# Design review: a minibinder for a Veillonella GIY-YIG nuclease

The target was a GIY-YIG nuclease family protein from Veillonella, possibly a single domain of it.

Target sequence: MHYIYLVRCSDDSLYCGWTTDLKRRIDAHNGHIPGGAKYTRGRRPVTLVYAESFHQKQEAQRREYAIKRMTKTKKLRLIKGAK

Starting binder: GSSAEEKRAARVKKRLTKMFDKLQDKQSALPKKFFKLVDKYEAATGGKEKKKLKKKMKKVDKKQNKVDAKADRLQAAAETGDLDLTEKVLAELQ

Modelled complex:
């Protein structure tokens, strides 16, 4: 299973990524295991606020591409709409 | 001793961070390149141009798979805590 996700960072910014393991990836972002991202290293702790699952990697990456092009306001609407 | 092991672990951690950053930059850039090519493919009207674009898309997809595999291999090695294995993988990914 492939996921795209948004995390909320300590400075209230949003970071979008792709992973096959949400828990493991969030732990990496927070520095509990290796493999975090440059953007989130200075903005810990981060909290998972949105995720979508896909059967295929390319579907997840297409969605990630679309989400990364969104404004913060549109990303926030996406998060609220998922409730 | 323990101090020497801590210093080695700190150096490996620094190398890991640099390599993960390098791989993640590619992991961010390659899907963007791929979907820009998809946009061009869908807009193209000539069969020769579509065939050329599809070949470029396949090449980028293959590179994405290689970069993802490298990142997975590095992550797996790093999580073992085995500094010898991790340094070996880091050297191979240079």
């Amino acid at each position: 299973m492939h996921y795209i996700y948004l995390v909320r960072c300590s400075d209230d910014s949003l970071y979008c990524g792709w992973t096959t393991d949400l828990k493991r990836r969030i732990d990496a972002h927070n520095g509990h295991i290796p493999g975090g991202a440059k953007y989130t290293r200075g903005r810990r702790p981060v909290t998972l606020v949105y995720a979508e699952s896909f059967h295929q990697k390319q579907e997840a990456q297409r969605r990630e591409y679309a989400i990364k092009r969104m404004t913060k306001t549109k990303k926030l609407r996406l998060i609220k709409g998922a409730k | 001793g323990s101090s020497a092991e801590e210093k080695r672990a700190a150096r490996v951690k620094k190398r890991l961070t640099k390599m993960f950053d390098k791989l993640q930059d590619k992991q961010s850039a390659l899907p963007k390149k791929f979907f820009k090519l998809v946009d061009k493919y869908e807009a193209a009207t000539g069969g020769k141009e579509k065939k050329k674009l599809k070949k470029k898309m396949k090449k980028v997809d293959k590179k994405q798979n290689k970069v993802d595999a490298k990142a997975d291999r590095l992550q797996a090695a790093a999580e073992t805590g085995d500094l010898d294995l991790t340094e070996k993988v880091l050297a191979e990914l240079q």

All structures and binding effects described here were computed, and none was measured in an experiment.

Mutant 1. Phe20 and Phe34, both in the binder's first helix, were changed to Ser. Phe20 had rested against Pro34 and Gly35 in a target loop, and Phe34 against the target's Gln58. The calculation strongly disfavored the pair, so the starting design remained the reference. No reliable bound arrangement emerged. Serine offers little of an aromatic ring's nonpolar surface, but either loss could have been responsible.

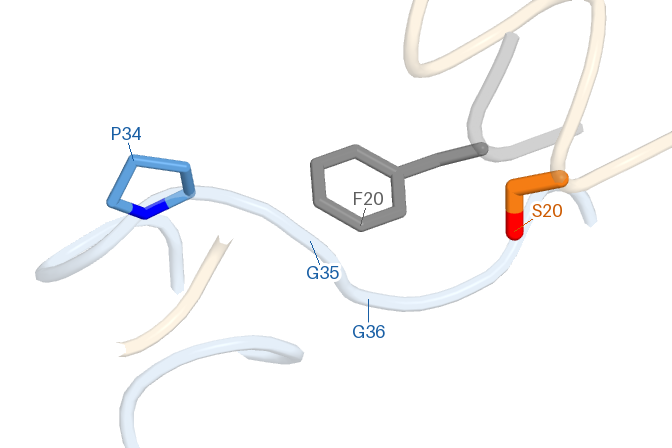
Phe20 to Ser beside target Pro34, Gly35 and Gly36, with the old side chain gray, the new one orange and target residues blue. Here and below, any dashes link polar atoms that lie close in one sampled model; some don't hold up in repeat predictions, and the text doesn't count them.

Mutant 2. The binder's Phe20 went to Thr and its Gln75 to His. Both had contacted the same target loop, Phe20 by packing and Gln75, from the second helix, by hydrogen bonding to the backbone of Pro34. This was predicted to be highly deleterious and was dropped. The binder could not be placed with confidence, perhaps because its hold on the loop was disturbed from both helices at once.

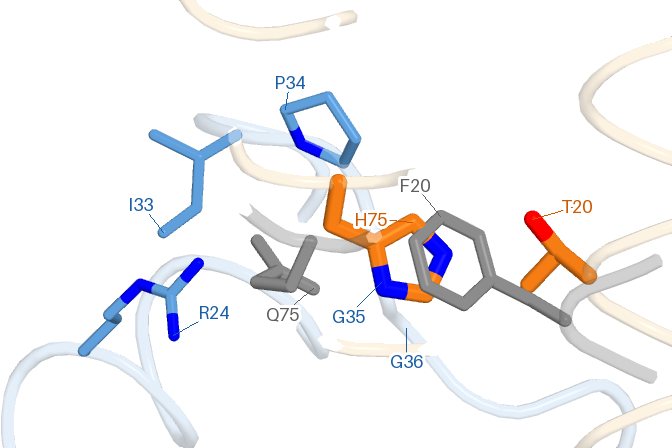
Gln75 to His and Phe20 to Thr, with target Arg24 and the loop from Ile33 to Gly36.

Mutant 3. Asp21 to Asn in the binder's first helix was combined with Asp61 to Glu in its second. Asp21 had lain against target Lys38 and formed a salt bridge with Arg41, while Asp61 only grazed target Gln58. The combination was heavily disfavored by the calculation and discarded. It gave no dependable complex. Losing the charge that paired with Arg41 was a plausible cause, though the longer acid at position 61 may also have mattered.

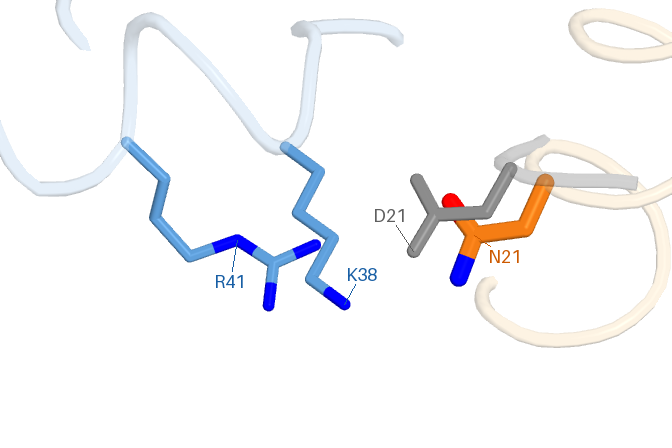
Asp21 to Asn near target Lys38 and Arg41.

Mutant 4. Ala78, late in the binder's second helix and in contact with target Pro34, became Tyr. The mutation was predicted to be deleterious, and the reference stood. Tyrosine still met Pro34, and new contacts appeared farther away, including those of binder Asp39 with target Tyr65 and Arg69. However, binder Gln24 and Gln75 lost their hydrogen bonds to the backbone of Gly36 and Pro34, respectively, and Asp21 left target Lys38. The bulky ring probably nudged the binder away from the loop.

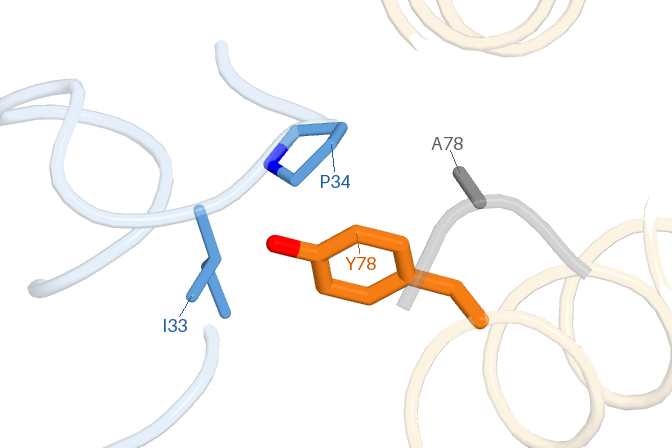
Ala78 to Tyr next to target Ile33 and Pro34.

Mutant 5. Asp61 in the binder's second helix, which had only brushed target Gln58, was replaced by Leu. The calculation strongly favored this mutant, and it became the reference. Leu61 packed against Gln58. Although glutamine has a polar tip, its methylene groups can support a nonpolar neighbor, and leucine likely covered them without the cost of taking a charge out of water. Its greater helix propensity may have helped too.

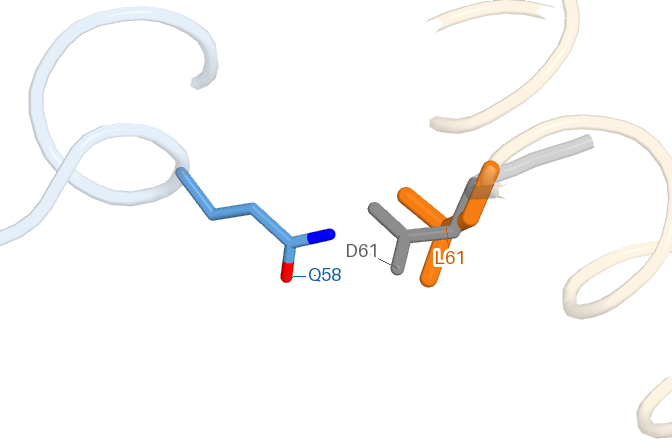
Asp61 to Leu beside target Gln58.

Mutant 6. Asp68, a second-helix binder residue salt-bridged to target Lys57, was changed to Ser. The change was predicted to be severely deleterious and was not kept. Serine still hydrogen bonded to Lys57, which suggested that a neutral partner was not enough and that the lysine needed an opposing charge.

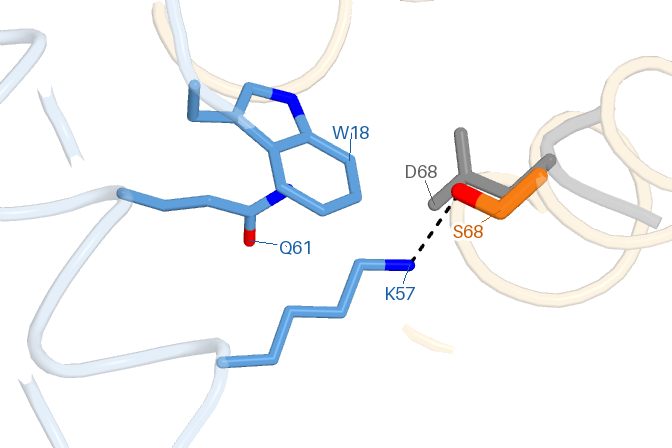
Asp68 to Ser among target Trp18, Lys57 and Gln61.

Mutant 7. Phe20 to Thr was paired with Phe35 to Ser in the binder's first helix. Phe20 had covered target Pro34 and Gly35, and Phe35 had spread across Gln61, Arg62 and Tyr65 on a target helix. The calculation strongly disfavored the mutant, leaving the reference unchanged. No trustworthy binding mode was found, presumably because small polar residues stripped packing from separate parts of the interface. Their individual costs were not resolved.

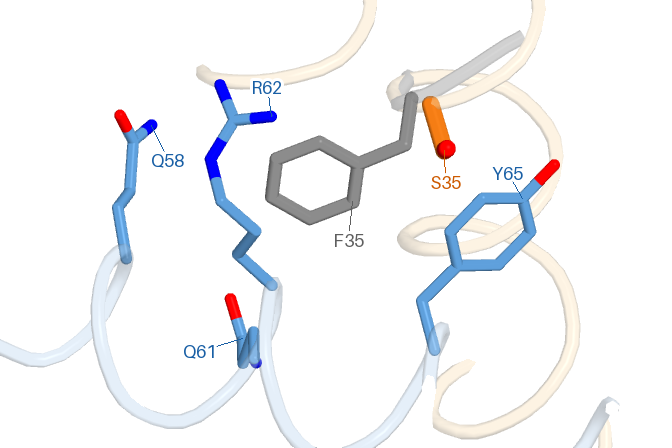
Phe35 to Ser, overlaid on the earlier design's pose, with target Gln58, Gln61, Arg62 and Tyr65.

Mutant 8. Pro31 in the binder's first helix, in marginal contact with target Gln61, was mutated to Ser. This was predicted to be deleterious and was set aside. Ser31 made no lasting contact with the target, binder Lys32 came off target Tyr65, and binder Gln64 lost its hydrogen bond to Gln61. A short polar side chain here seemed to seat the surrounding residues less well.

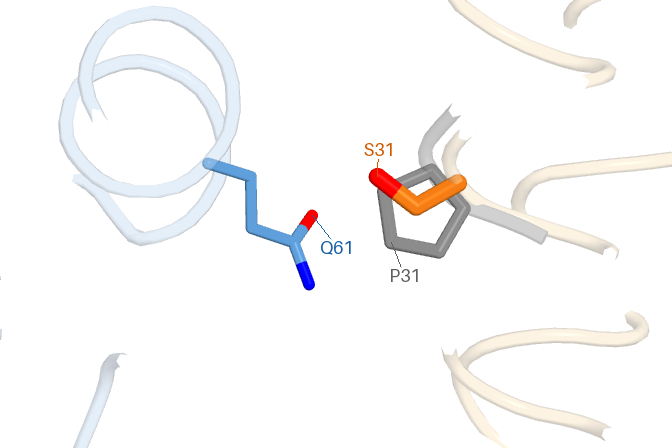
Pro31 to Ser near target Gln61.

Mutant 9. The binder's Ala78, which sat against target Pro34, was changed to Gly. The predicted effect was neutral, and alanine was retained. Glycine scarcely reached Pro34, but binder Leu16 now packed on it and may have compensated. Set beside the tyrosine result, this suggested that position 78 tolerated losing bulk better than gaining it.

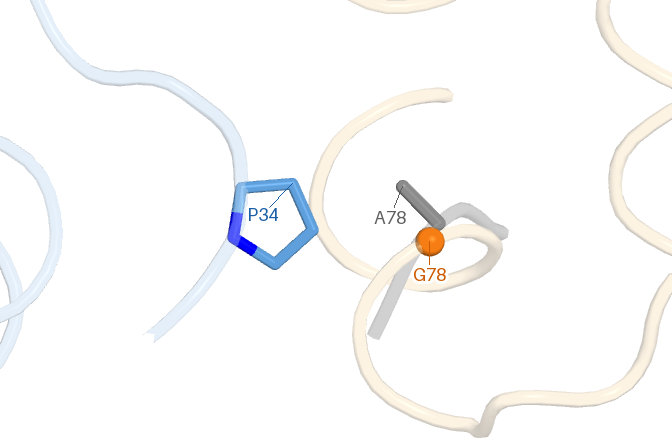
Ala78 to Gly beside target Pro34.

Mutant 10. Gln24 in the binder's first helix had hydrogen bonded to the backbone of target Gly35 and Gly36, and was replaced by Arg. The calculation neither favored nor disfavored the swap, so glutamine stayed. Arginine kept the bond to Gly35, lost the one to Gly36 and brought its positive charge near target Arg25. A long hydrogen-bond donor apparently sufficed, although the contacts did not show what offset those drawbacks.

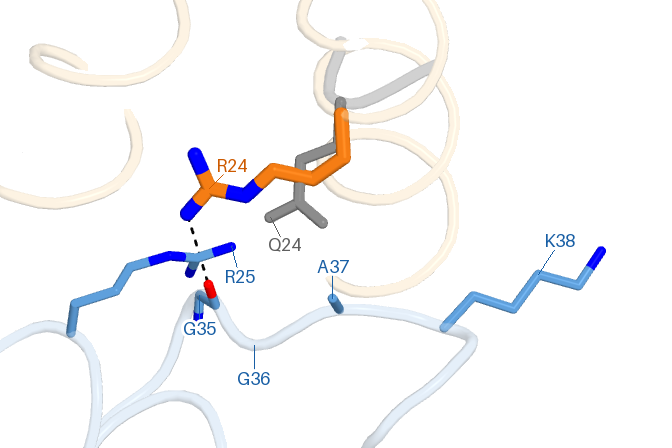
Gln24 to Arg, with target Arg25 and the stretch from Gly35 to Lys38.

Mutant 11. The binder's Phe35, lying across target Gln61, Arg62 and Tyr65, became Met. The mutation was disfavored by the calculation and was not adopted. Methionine held on to Arg62 and Tyr65 but no longer packed on Gln61. A narrow, flexible chain probably covered this helical surface less well than a flat ring.

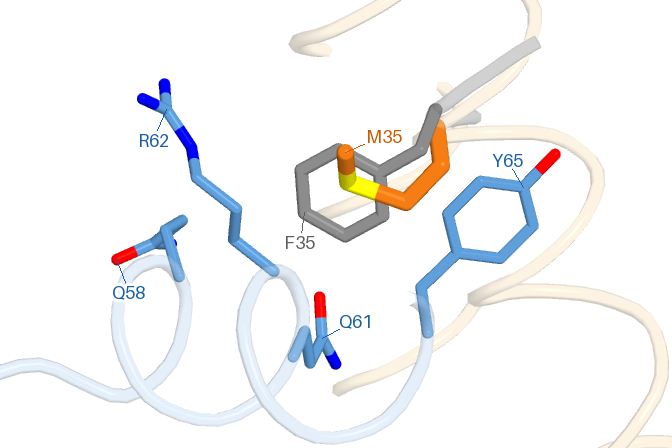
Phe35 to Met facing target Gln58, Gln61, Arg62 and Tyr65.

Mutant 12. Val38 in the binder's first helix, just within reach of target Arg62, was changed to Leu. It was predicted to be neutral, and the reference was kept. Leucine touched Arg62 just as lightly, so the extra carbon seemed to find nothing further to cover.

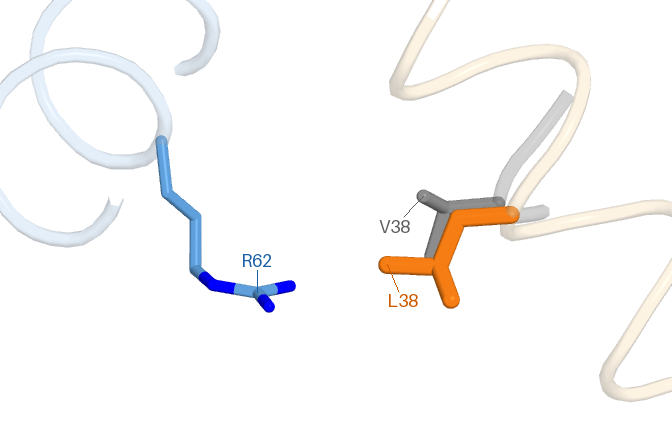
Val38 to Leu near target Arg62.

Mutant 13. Pro31 to Lys in the binder's first helix came with Ala76 to Asp in its second. The old residues had made only glancing contact with target Gln61 and Arg24, respectively. The pair was predicted to be beneficial and joined Leu61 in the new reference. Lys31 packed against target Glu64 and formed a salt bridge with it, despite the nearby positive charge of Lys68, while Asp76 paired with Arg24. Elsewhere, binder Asp25 regained its salt bridge to target Lys38, and Lys32 left target Tyr65. Binder Phe34 took over packing on Gln61 and Arg62 from Phe35. Better charge matching was the likely explanation, but neither mutation was tested alone.

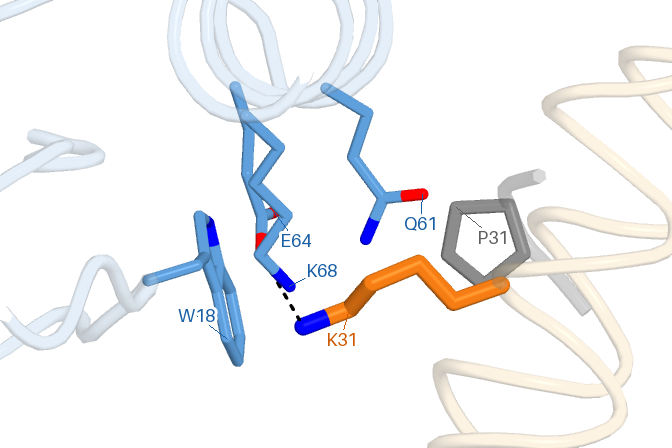
Pro31 to Lys among target Trp18, Gln61, Glu64 and Lys68.

Mutant 14. The binder's Phe20 went to Leu and its Phe35 to Lys. In the reference, Phe20 lay on target Pro34 and Gly35, and Phe35 on Glu64 and Tyr65. The calculation came out strongly against this mutant, which was abandoned. It yielded no convincing bound structure. Leucine may have fitted the loop less well than a ring, or lysine may have been a poor substitute against Tyr65, and the result could not distinguish the two.

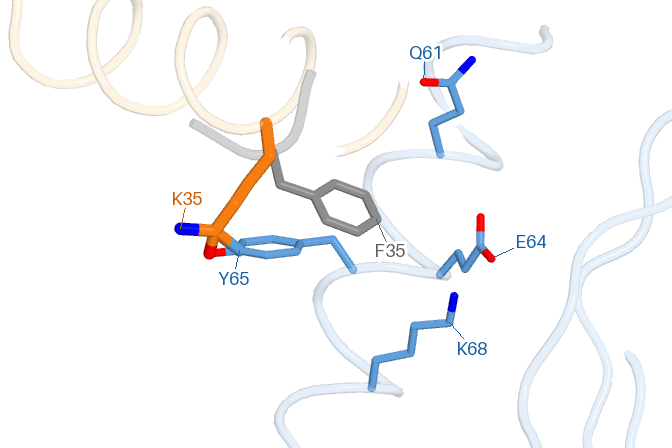
Phe35 to Lys, with target Gln61, Glu64, Tyr65 and Lys68.

Mutant 15. Binder Gln24 became His and binder Gln75 became Phe. Gln24 had hydrogen bonded to the backbone of target Gly35 and Gly36, and Gln75 to that of Pro34 while also resting on target Arg24. The mutations were predicted to be deleterious and were not carried forward. His24 packed on Gly35, and Phe75 on Arg24 and Ile33, but the backbone bonds were gone. Binder Phe34, Ala78 and Glu79 also lost packing on target Arg62, Pro34 and Ile33, respectively. Ring contacts seemed a poor exchange for hydrogen bonds to the loop, although neither mutation was isolated.

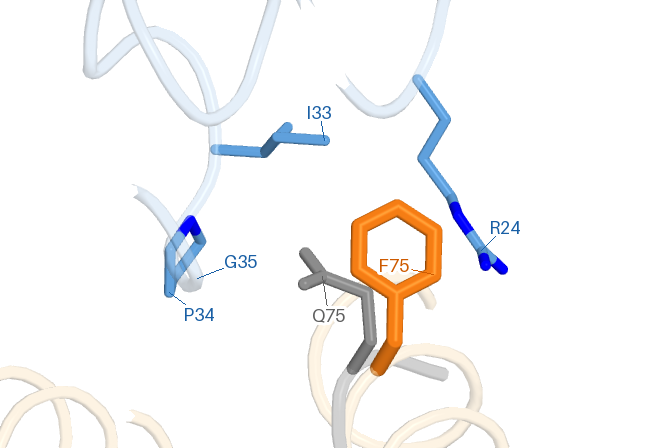
Gln75 to Phe beside target Arg24, Ile33, Pro34 and Gly35.

Mutant 16. The binder's Asp21, which contacted target Lys38 and was salt-bridged to Arg41, was changed to Ser. The calculation disfavored it, and aspartate remained. Ser21 had no stable partner on the target, binder Asp25 lost its salt bridge to Lys38, and Ala78 slipped off target Pro34. This single mutation supported the idea, raised by mutant 3, that this basic patch needed an acid at position 21.

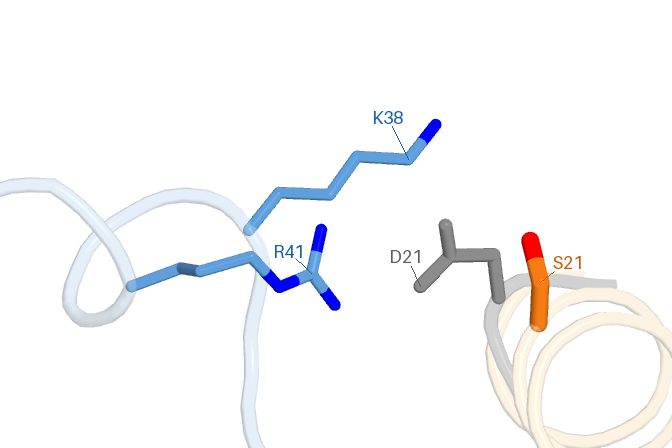
Asp21 to Ser near target Lys38 and Arg41.

Mutant 17. Met57 in the binder's second helix, which had no consistent contact with the target, was replaced by Glu. The mutation was predicted to be beneficial and entered the reference. Glu57 hydrogen bonded to target Gln58 and formed a salt bridge with Arg62. Binder Lys31, Phe35 and Val38 also gained packing on target Gln61, Lys68 and Arg62, respectively. The acid probably turned an idle position into an anchor that settled the binder against this helix.

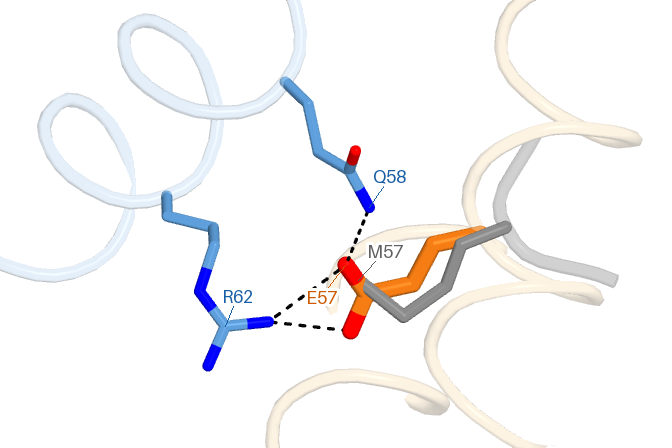
Met57 to Glu beside target Gln58 and Arg62.

The best design overall was mutant 17, which carried Pro31 to Lys, Met57 to Glu, Asp61 to Leu and Ala76 to Asp. The calculation strongly favored it over the starting binder and gave it a confident interface.

Final binder: GSSAEEKRAARVKKRLTKMFDKLQDKQSALKKKFFKLVDKYEAATGGKEKKKLKKKEKKVLKKQNKVDAKADRLQDAAETGDLDLTEKVLAELQ

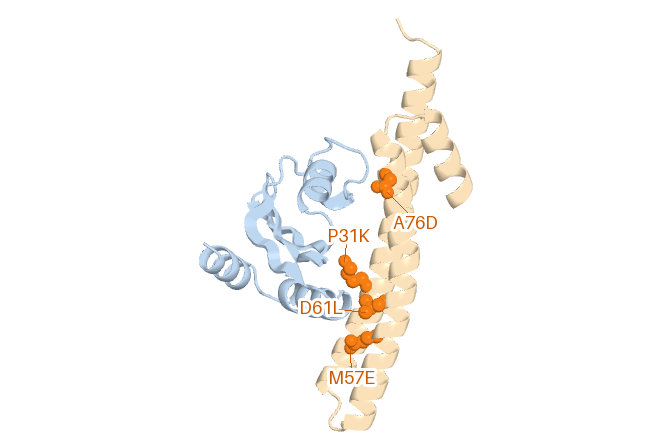
The final complex, with the target pale blue, the binder pale orange and side chains that differ from the start as orange spheres.

The predictions favored acidic binder residues opposite the target's basic side chains: Asp68 for Lys57, Asp21 for Lys38 and Arg41, and Glu57 for Arg62. Asp76 for target Arg24 and Lys31 for target Glu64 were favored as a pair. Along the target helix from Lys57 to Arg69, the predictions also favored nonpolar cover, with Leu61 against Gln58 and Phe rather than Met at position 35 against Tyr65. Binder Phe34 packed on the same helix, though its own contribution was not isolated.

At the target loop from Ile33 to Gly36, the favored designs kept Phe20 for packing, backbone hydrogen-bond donors at binder positions 24 and 75, and a small residue at 78. Every mutant lacking Phe20 lost its predicted binding mode, but each also carried another mutation. The changes to avoid, according to the calculations, were removing the charge at 21 or 68, putting Ser at 31, placing a bulky ring at 78, exchanging both loop-binding glutamines for rings, and replacing the interface phenylalanines in pairs.